Scientist: The target is CCR4-NOT transcription complex subunit 9-like from Manihot esculenta: MHHESLRRSSLVVLEALVKVDDAKVIGFFLKYDMITSFLNCMEFGGALSRTTATFIVHRILLNKDVLSHCDQAGRFLDILRRLELMINKLAKDGSLAEDTRKQLLKQIILCYHRLSENPSAYAKLRNRLPKELRDSSFTDILHVNFKGFTFTVRV

The starting nanobody, numbered sequentially along its chain, is: QVQLQESGGGLVQAGGSLRLSCAASGRTDSINSMGWFRQAPGKEREFVAAIGLIVGSTKYVDSVKGRFTISRDNSKNTVYLEMNSLKPEDTAVYYCGASFFHFLGEDDLDLVNYWGQGTQVTVSS

Colleague: Every structure and binding effect we discuss is a computed prediction, not a measurement.

Scientist: What happens with phenylalanine in place of Leu111, in the binder's CDR3 loop?

Colleague: That is expected to hurt. Leu111 rests against the target's Phe55, whereas the variant has no reliable placement on the target. A rigid ring may fit poorly where a branched side chain sits.

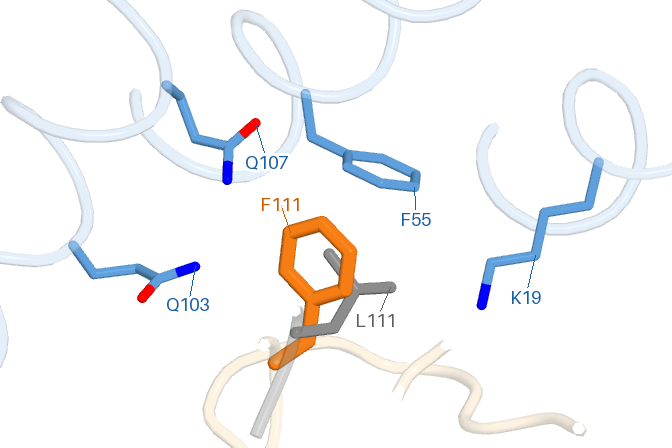
Phenylalanine in place of Leu111 near the target's Phe55 and Gln107, with the old side chain gray, the new one orange and target residues blue. In every panel, a dashed line is a polar contact in that particular model; the discussion ignores those that don't recur across predictions.

Scientist: And phenylalanine in place of Ser30 in CDR1, with tyrosine in place of Phe100 in CDR3?

Colleague: The pair is expected to hurt. Ser30 only grazes the target's Leu48, while Phe100 lies against the target's Asp99, Thr100 and Gln103. Both substitutions add bulk, but the modelled binding mode becomes uncertain, so neither can be singled out.

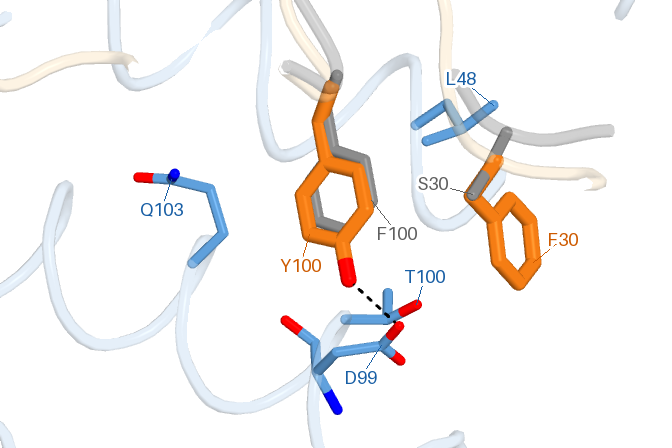
Phenylalanine in place of Ser30 and tyrosine in place of Phe100, with the target's Leu48, Asp99, Thr100 and Gln103.

Scientist: What about leucine in place of Phe103, glutamine in place of Asp108 and glycine in place of Leu111, all in CDR3?

Colleague: Together they are expected to hurt. Phe103 covers the target's Val12, Glu15, Ala16 and Lys19, and Asp108 forms a salt bridge with that lysine. The variant gives up the ring, the charge and the side chain facing the target's Phe55, and has no dependable pose. Any of those losses could matter.

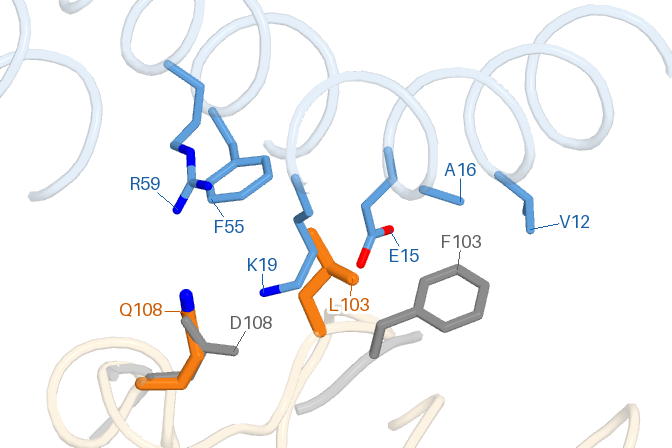
Leucine in place of Phe103 and glutamine in place of Asp108, overlaid on the earlier pose near the target's Val12, Glu15 and Lys19.

Scientist: Suppose we take phenylalanine in place of His102, leucine in place of Phe103 and aspartate in place of Leu111.

Colleague: I would expect that to hurt binding. His102, also in CDR3, touches the target's Val12 and hydrogen-bonds to Glu15 through both side chain and backbone. Phenylalanine has no polar group, and aspartate puts a charge beside the target's greasy Phe55. Both are plausible costs, though the variant's placement is too uncertain to tell.

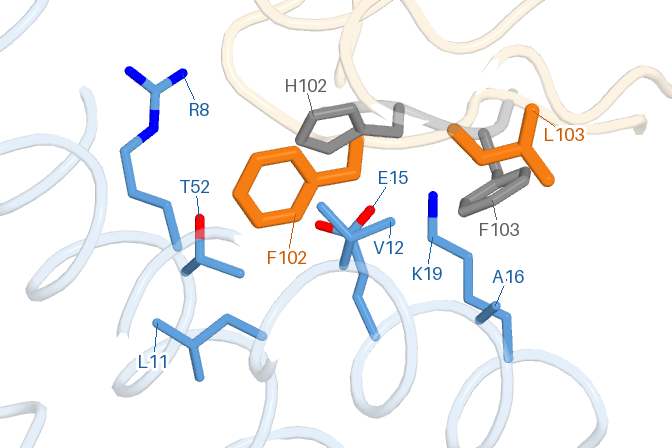
Phenylalanine in place of His102 and leucine in place of Phe103, with the target's Val12, Glu15, Ala16 and Lys19.

Scientist: How does tyrosine in place of Phe100 fare alone?

Colleague: By itself it is expected to hurt, again leaving no trustworthy pose. The only addition is a hydroxyl at the ring's tip, so perhaps the extra length fits badly near the target's Thr100 and Gln103. The starting design remains the running best.

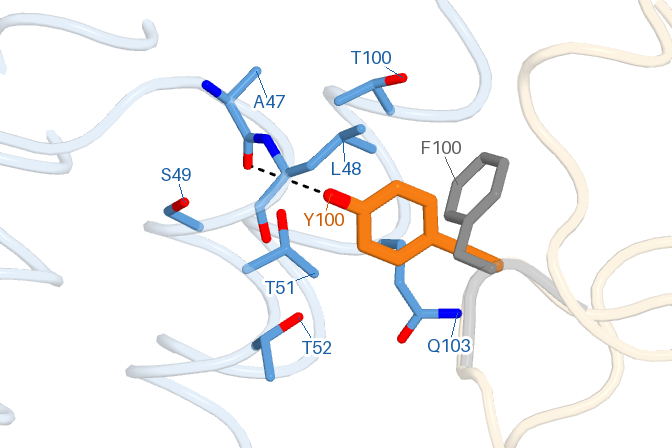
Tyrosine in place of Phe100, with the target's Leu48, Thr52, Thr100 and Gln103.

Scientist: What does a round with tyrosine in place of both His102 and Phe103 give?

Colleague: It is expected to help a great deal, and becomes the running best. Tyr102 loses histidine's side-chain hydrogen bond but keeps the backbone one, and lies against the target's Leu11, Val12, Glu15 and Thr52. Tyr103 keeps the old contacts, adding a hydrogen bond to the backbone of the target's Val12 and one from its own backbone to Lys19. Broad rings with polar tips seem to suit this partly greasy helical surface, though the credit belongs to the pair.

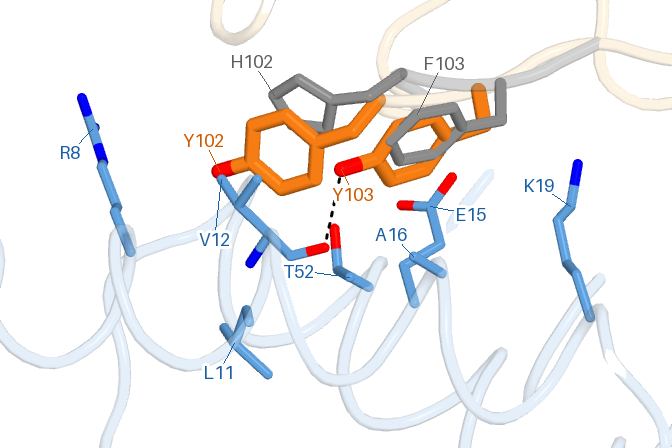
Tyrosine in place of both His102 and Phe103, with the target's Leu11, Val12, Glu15, Lys19 and Thr52.

Scientist: From there, what about histidine in place of both Phe100 and Tyr103?

Colleague: Those substitutions are expected to hurt. His103 keeps the hydrogen bonds but no longer nestles against the target's Val12 and Lys19. His100 touches the target's Leu48 and Thr100, as Phe100 does in the running best, but loses Asp99 and Gln103. The smaller rings cover less surface, and either could be responsible.

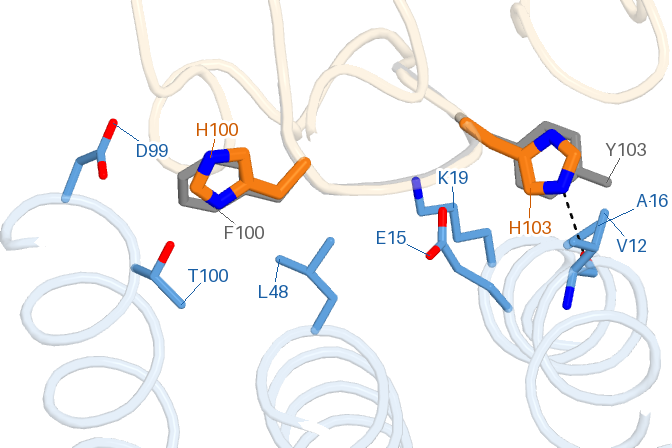
Histidine in place of both Phe100 and Tyr103, with the target's Val12, Glu15, Lys19, Leu48 and Thr100.

Scientist: And asparagine in place of Tyr114, at the end of CDR3?

Colleague: Little difference is expected, and the running best stays. Tyr114 leans on the target's Asp99 and hydrogen-bonds to it, while asparagine just brushes it. That contact appears dispensable, perhaps because water can satisfy the aspartate equally well.

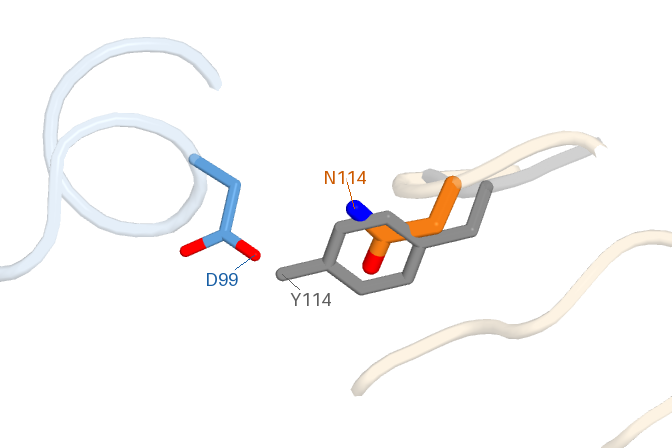
Asparagine in place of Tyr114, beside the target's Asp99.

Scientist: What comes of tyrosine in place of Asp110, in CDR3?

Colleague: This one is expected to help, so it is carried forward. In the running best, Asp110 makes a salt bridge and a backbone hydrogen bond with the target's Lys106. Tyrosine gives up the bridge, keeps the backbone bond and settles against the target's Leu110. Covering that hydrophobic side chain seems worth more than the charge pair.

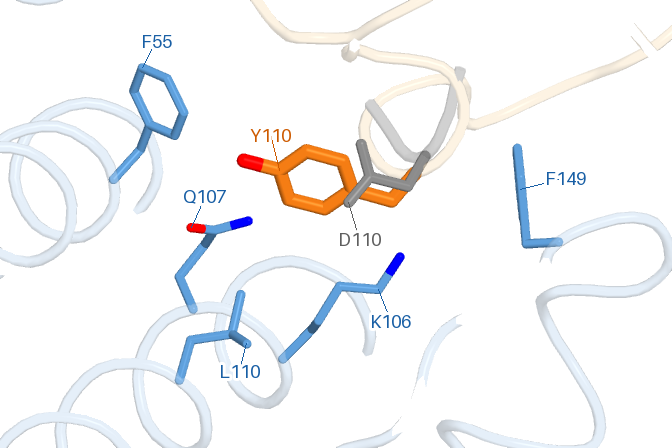
Tyrosine in place of Asp110, with the target's Phe55, Lys106 and Leu110.

Scientist: Now take leucine in place of Tyr103 and aspartate in place of Tyr110.

Colleague: That is expected to hurt badly, and the variant has no credible placement. It removes the ring on the target's Leu110, along with the ring and hydroxyl at the target's Val12. An earlier running best has a defined pose with Asp110, which casts suspicion on Leu103.

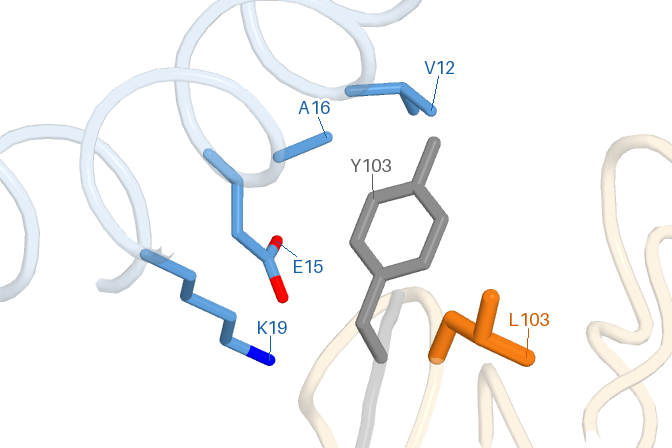
Leucine in place of Tyr103, with the target's Val12, Glu15, Ala16 and Lys19.

Scientist: How about leucine in place of Phe100, tryptophan in place of Phe101 and phenylalanine in place of Leu109, all in CDR3?

Colleague: The combination is expected to hurt severely. Phe101 sits among the target's Glu15, Thr51, Phe55, Gln103 and Gln107, where tryptophan may be too large. But Phe100 also loses its ring, Leu109 has no stable contact to judge by, and the new pose is unresolved, so crowding is only a guess.

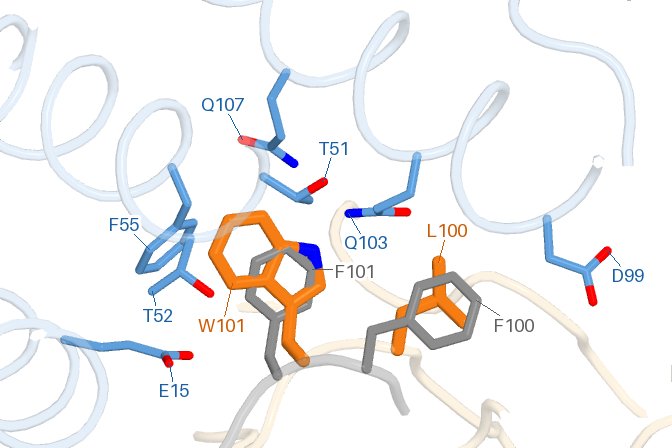
Tryptophan in place of Phe101 and leucine in place of Phe100, with the target's Glu15, Thr51, Phe55, Gln103 and Gln107.

Scientist: And leucine in place of Phe100 with histidine in place of Tyr103?

Colleague: We can expect this to hurt, though a pose survives. Leu100 touches the target's Asp99 and Thr100 but loses Leu48 and Gln103. His103 again keeps its hydrogen bonds while covering less of the target's Val12 and Lys19. Its recurrence suggests that the full tyrosine ring matters, without proving it.

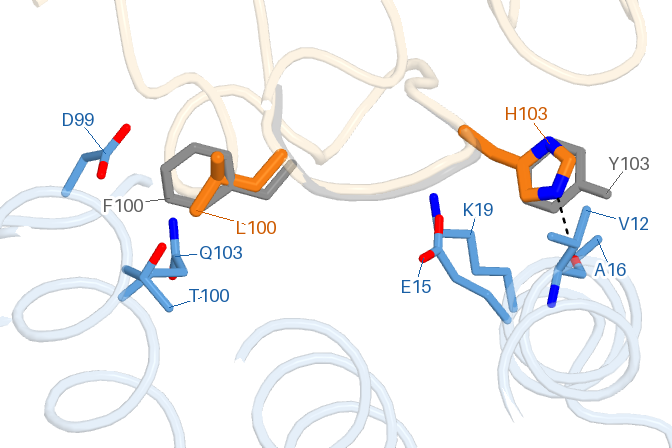
Leucine in place of Phe100 and histidine in place of Tyr103, with the target's Val12, Lys19, Asp99 and Thr100.

Scientist: What of lysine in place of Asp108, serine in place of Tyr110 and phenylalanine in place of Leu111?

Colleague: They are expected to hurt greatly, with no clear binding mode left. Lysine could repel the target's Lys19, which Asp108 attracts, and serine is too small to cover the target's Leu110 as tyrosine does. Phe111 is also unfavorable alone in the starting design.

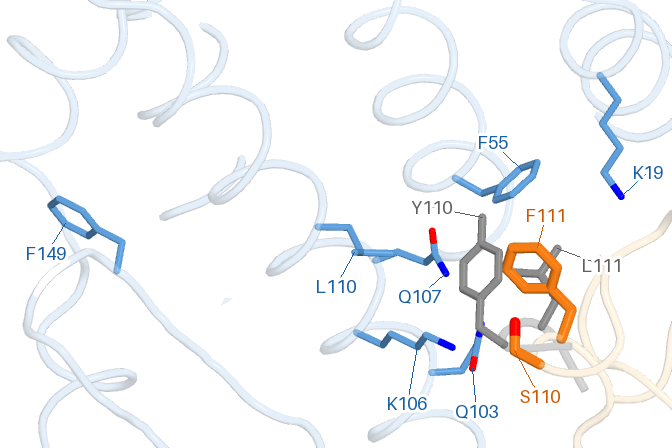
Serine in place of Tyr110 and phenylalanine in place of Leu111, with the target's Phe55, Lys106 and Leu110.

Scientist: Then alanine in place of Leu109, with aspartate in place of Tyr110?

Colleague: That round is expected to hurt. Neither residue at binder position 109 holds a contact. Asp110 regains the salt bridge to the target's Lys106 but leaves Leu110, and the binder's Tyr103 stops resting against the target's Lys19. This fits the earlier preference for Tyr110, although alanine might also affect the loop's shape.

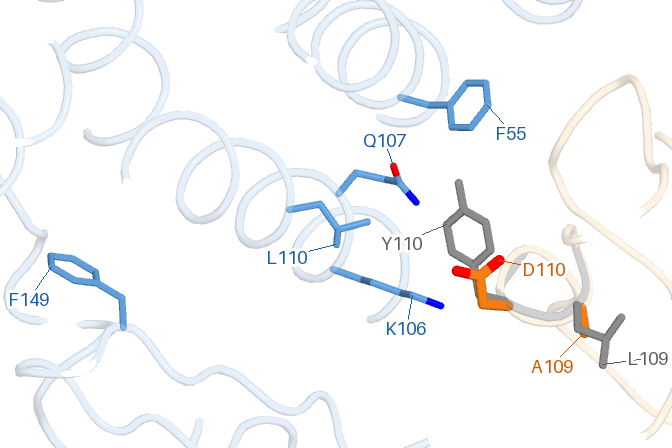
Alanine in place of Leu109 and aspartate in place of Tyr110, with the target's Phe55, Lys106 and Leu110.

Scientist: What about serine in place of Val55 in CDR2, histidine in place of Phe100 and asparagine in place of Tyr114?

Colleague: The set is expected to help, and becomes the running best. Val55's faint touch on the target's Val12 disappears, and Asn114 only skims the target's Asp99. His100 gives up the target's Asp99 and Gln103, but stays against Leu48 and Thr100 and hydrogen-bonds to that threonine. Elsewhere, Arg27 in CDR1 gains contact with the target's Ala97 and a salt bridge to Asp99, while Leu111's backbone bonds to the target's Gln103. Smaller side chains may make room for the arginine, but no single substitution can take the credit.

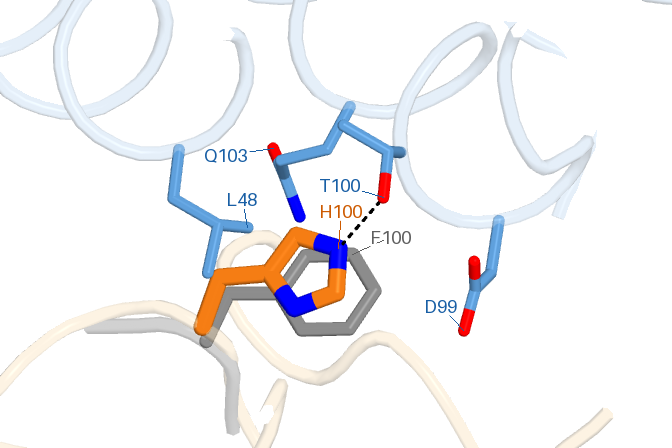
Histidine in place of Phe100, with the target's Leu48, Asp99, Thr100 and Gln103.

Scientist: How does serine in place of Asn113, in CDR3, compare?

Colleague: It is expected to hurt. Asn113 hydrogen-bonds to the backbone of the target's Asp99 and lies against Gln103, while the shorter serine bonds to Gln103 instead. The binder's His100 gains contact with that glutamine and Asn114 bonds to Asp99, but Arg27 loses its salt bridge. Asparagine's reach may keep this polar network in register.

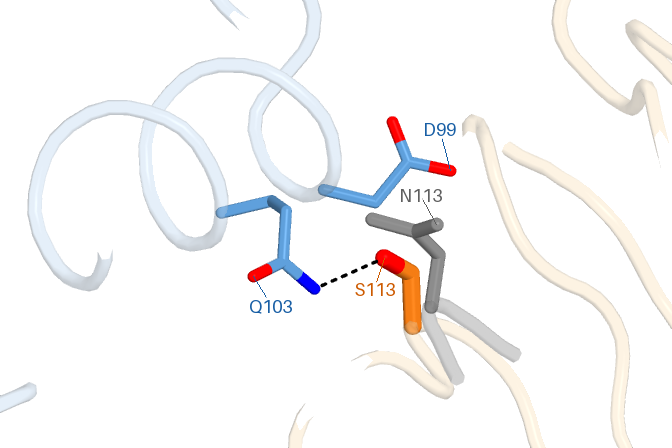
Serine in place of Asn113, with the target's Asp99 and Gln103.

Scientist: And histidine in place of both Arg27 and Asn113, with tryptophan in place of Gly105 in CDR3?

Colleague: Overall, that is expected to hurt. Arg27 engages the target's Ala97, Asp99 and Thr100, whereas His27 holds none of them. His113 touches and hydrogen-bonds to the target's Asp99 but drops the bond to its backbone. Trp105 reaches the target's Lys19 and Val20, where glycine hardly meets the lysine, and His100 gains contacts too. These additions apparently fail to offset the losses.

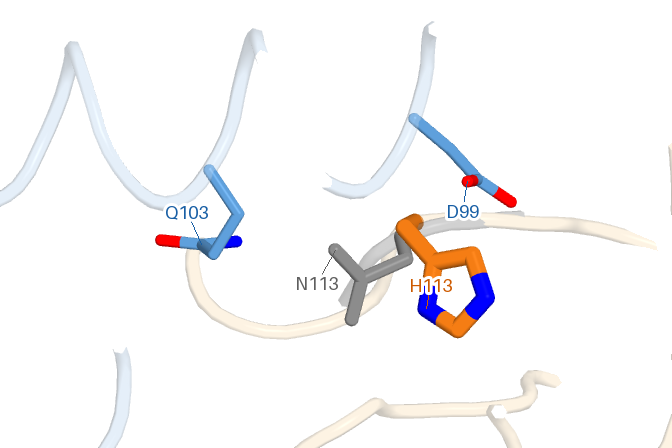
Histidine in place of Asn113, with the target's Asp99 and Gln103.

Scientist: What happens with proline in place of Ser30, leucine in place of Asp108 and phenylalanine in place of Leu111?

Colleague: That is expected to hurt a lot, and no reliable pose emerges. Leucine cannot pair with the target's Lys19, phenylalanine again may fit poorly beside the target's Phe55, and proline could distort CDR1 near the target's Leu48. Their separate effects are unknown here.

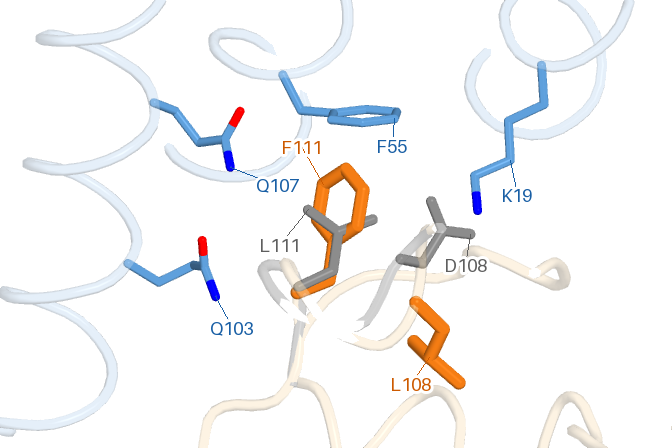
Leucine in place of Asp108 and phenylalanine in place of Leu111, overlaid on the earlier pose near the target's Lys19 and Phe55.

Scientist: Which design is best overall?

Colleague: The one carrying Ser55, His100, Tyr102, Tyr103, Tyr110 and Asn114. It has a confidently modelled interface and is predicted to bind far better than the start: QVQLQESGGGLVQAGGSLRLSCAASGRTDSINSMGWFRQAPGKEREFVAAIGLISGSTKYVDSVKGRFTISRDNSKNTVYLEMNSLKPEDTAVYYCGASHFYYLGEDDLYLVNNWGQGTQVTVSS

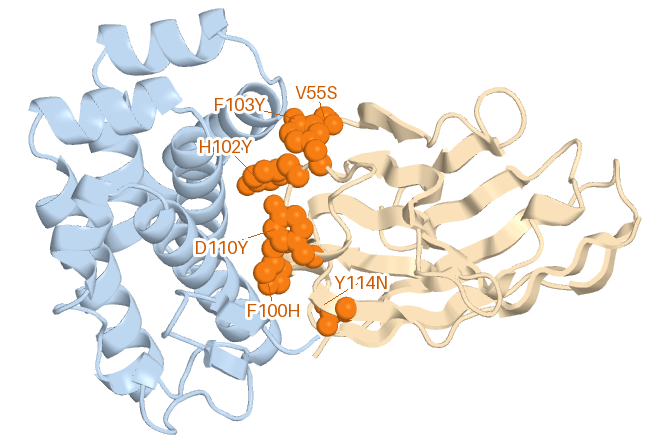
The final complex, with the target pale blue, the binder pale orange and side chains that differ from the start as orange spheres.

Scientist: So what does this target want from a binder?

Colleague: The predictions favor an aromatic CDR3 spread across its helices. That means phenylalanine at binder position 101, by the target's Thr51 and Phe55, tyrosines at 102 and 103 along the target's Leu11 to Lys19, and tyrosine at 110 over the target's Leu110. Leucine suits binder position 111, beside the target's Phe55.

Around these, they favor matched polar partners: Asp108 for the target's Lys19, Arg27 and Asn113 for its Asp99, and His100, in combination, for its Thr100. The binder's Tyr114 appears expendable.

Judging by single substitutions, avoid tyrosine at binder position 100, phenylalanine at 111 and serine at 113. On evidence from combinations only, also avoid shrinking Tyr103, enlarging Phe101 or removing the charges of Arg27 and Asp108.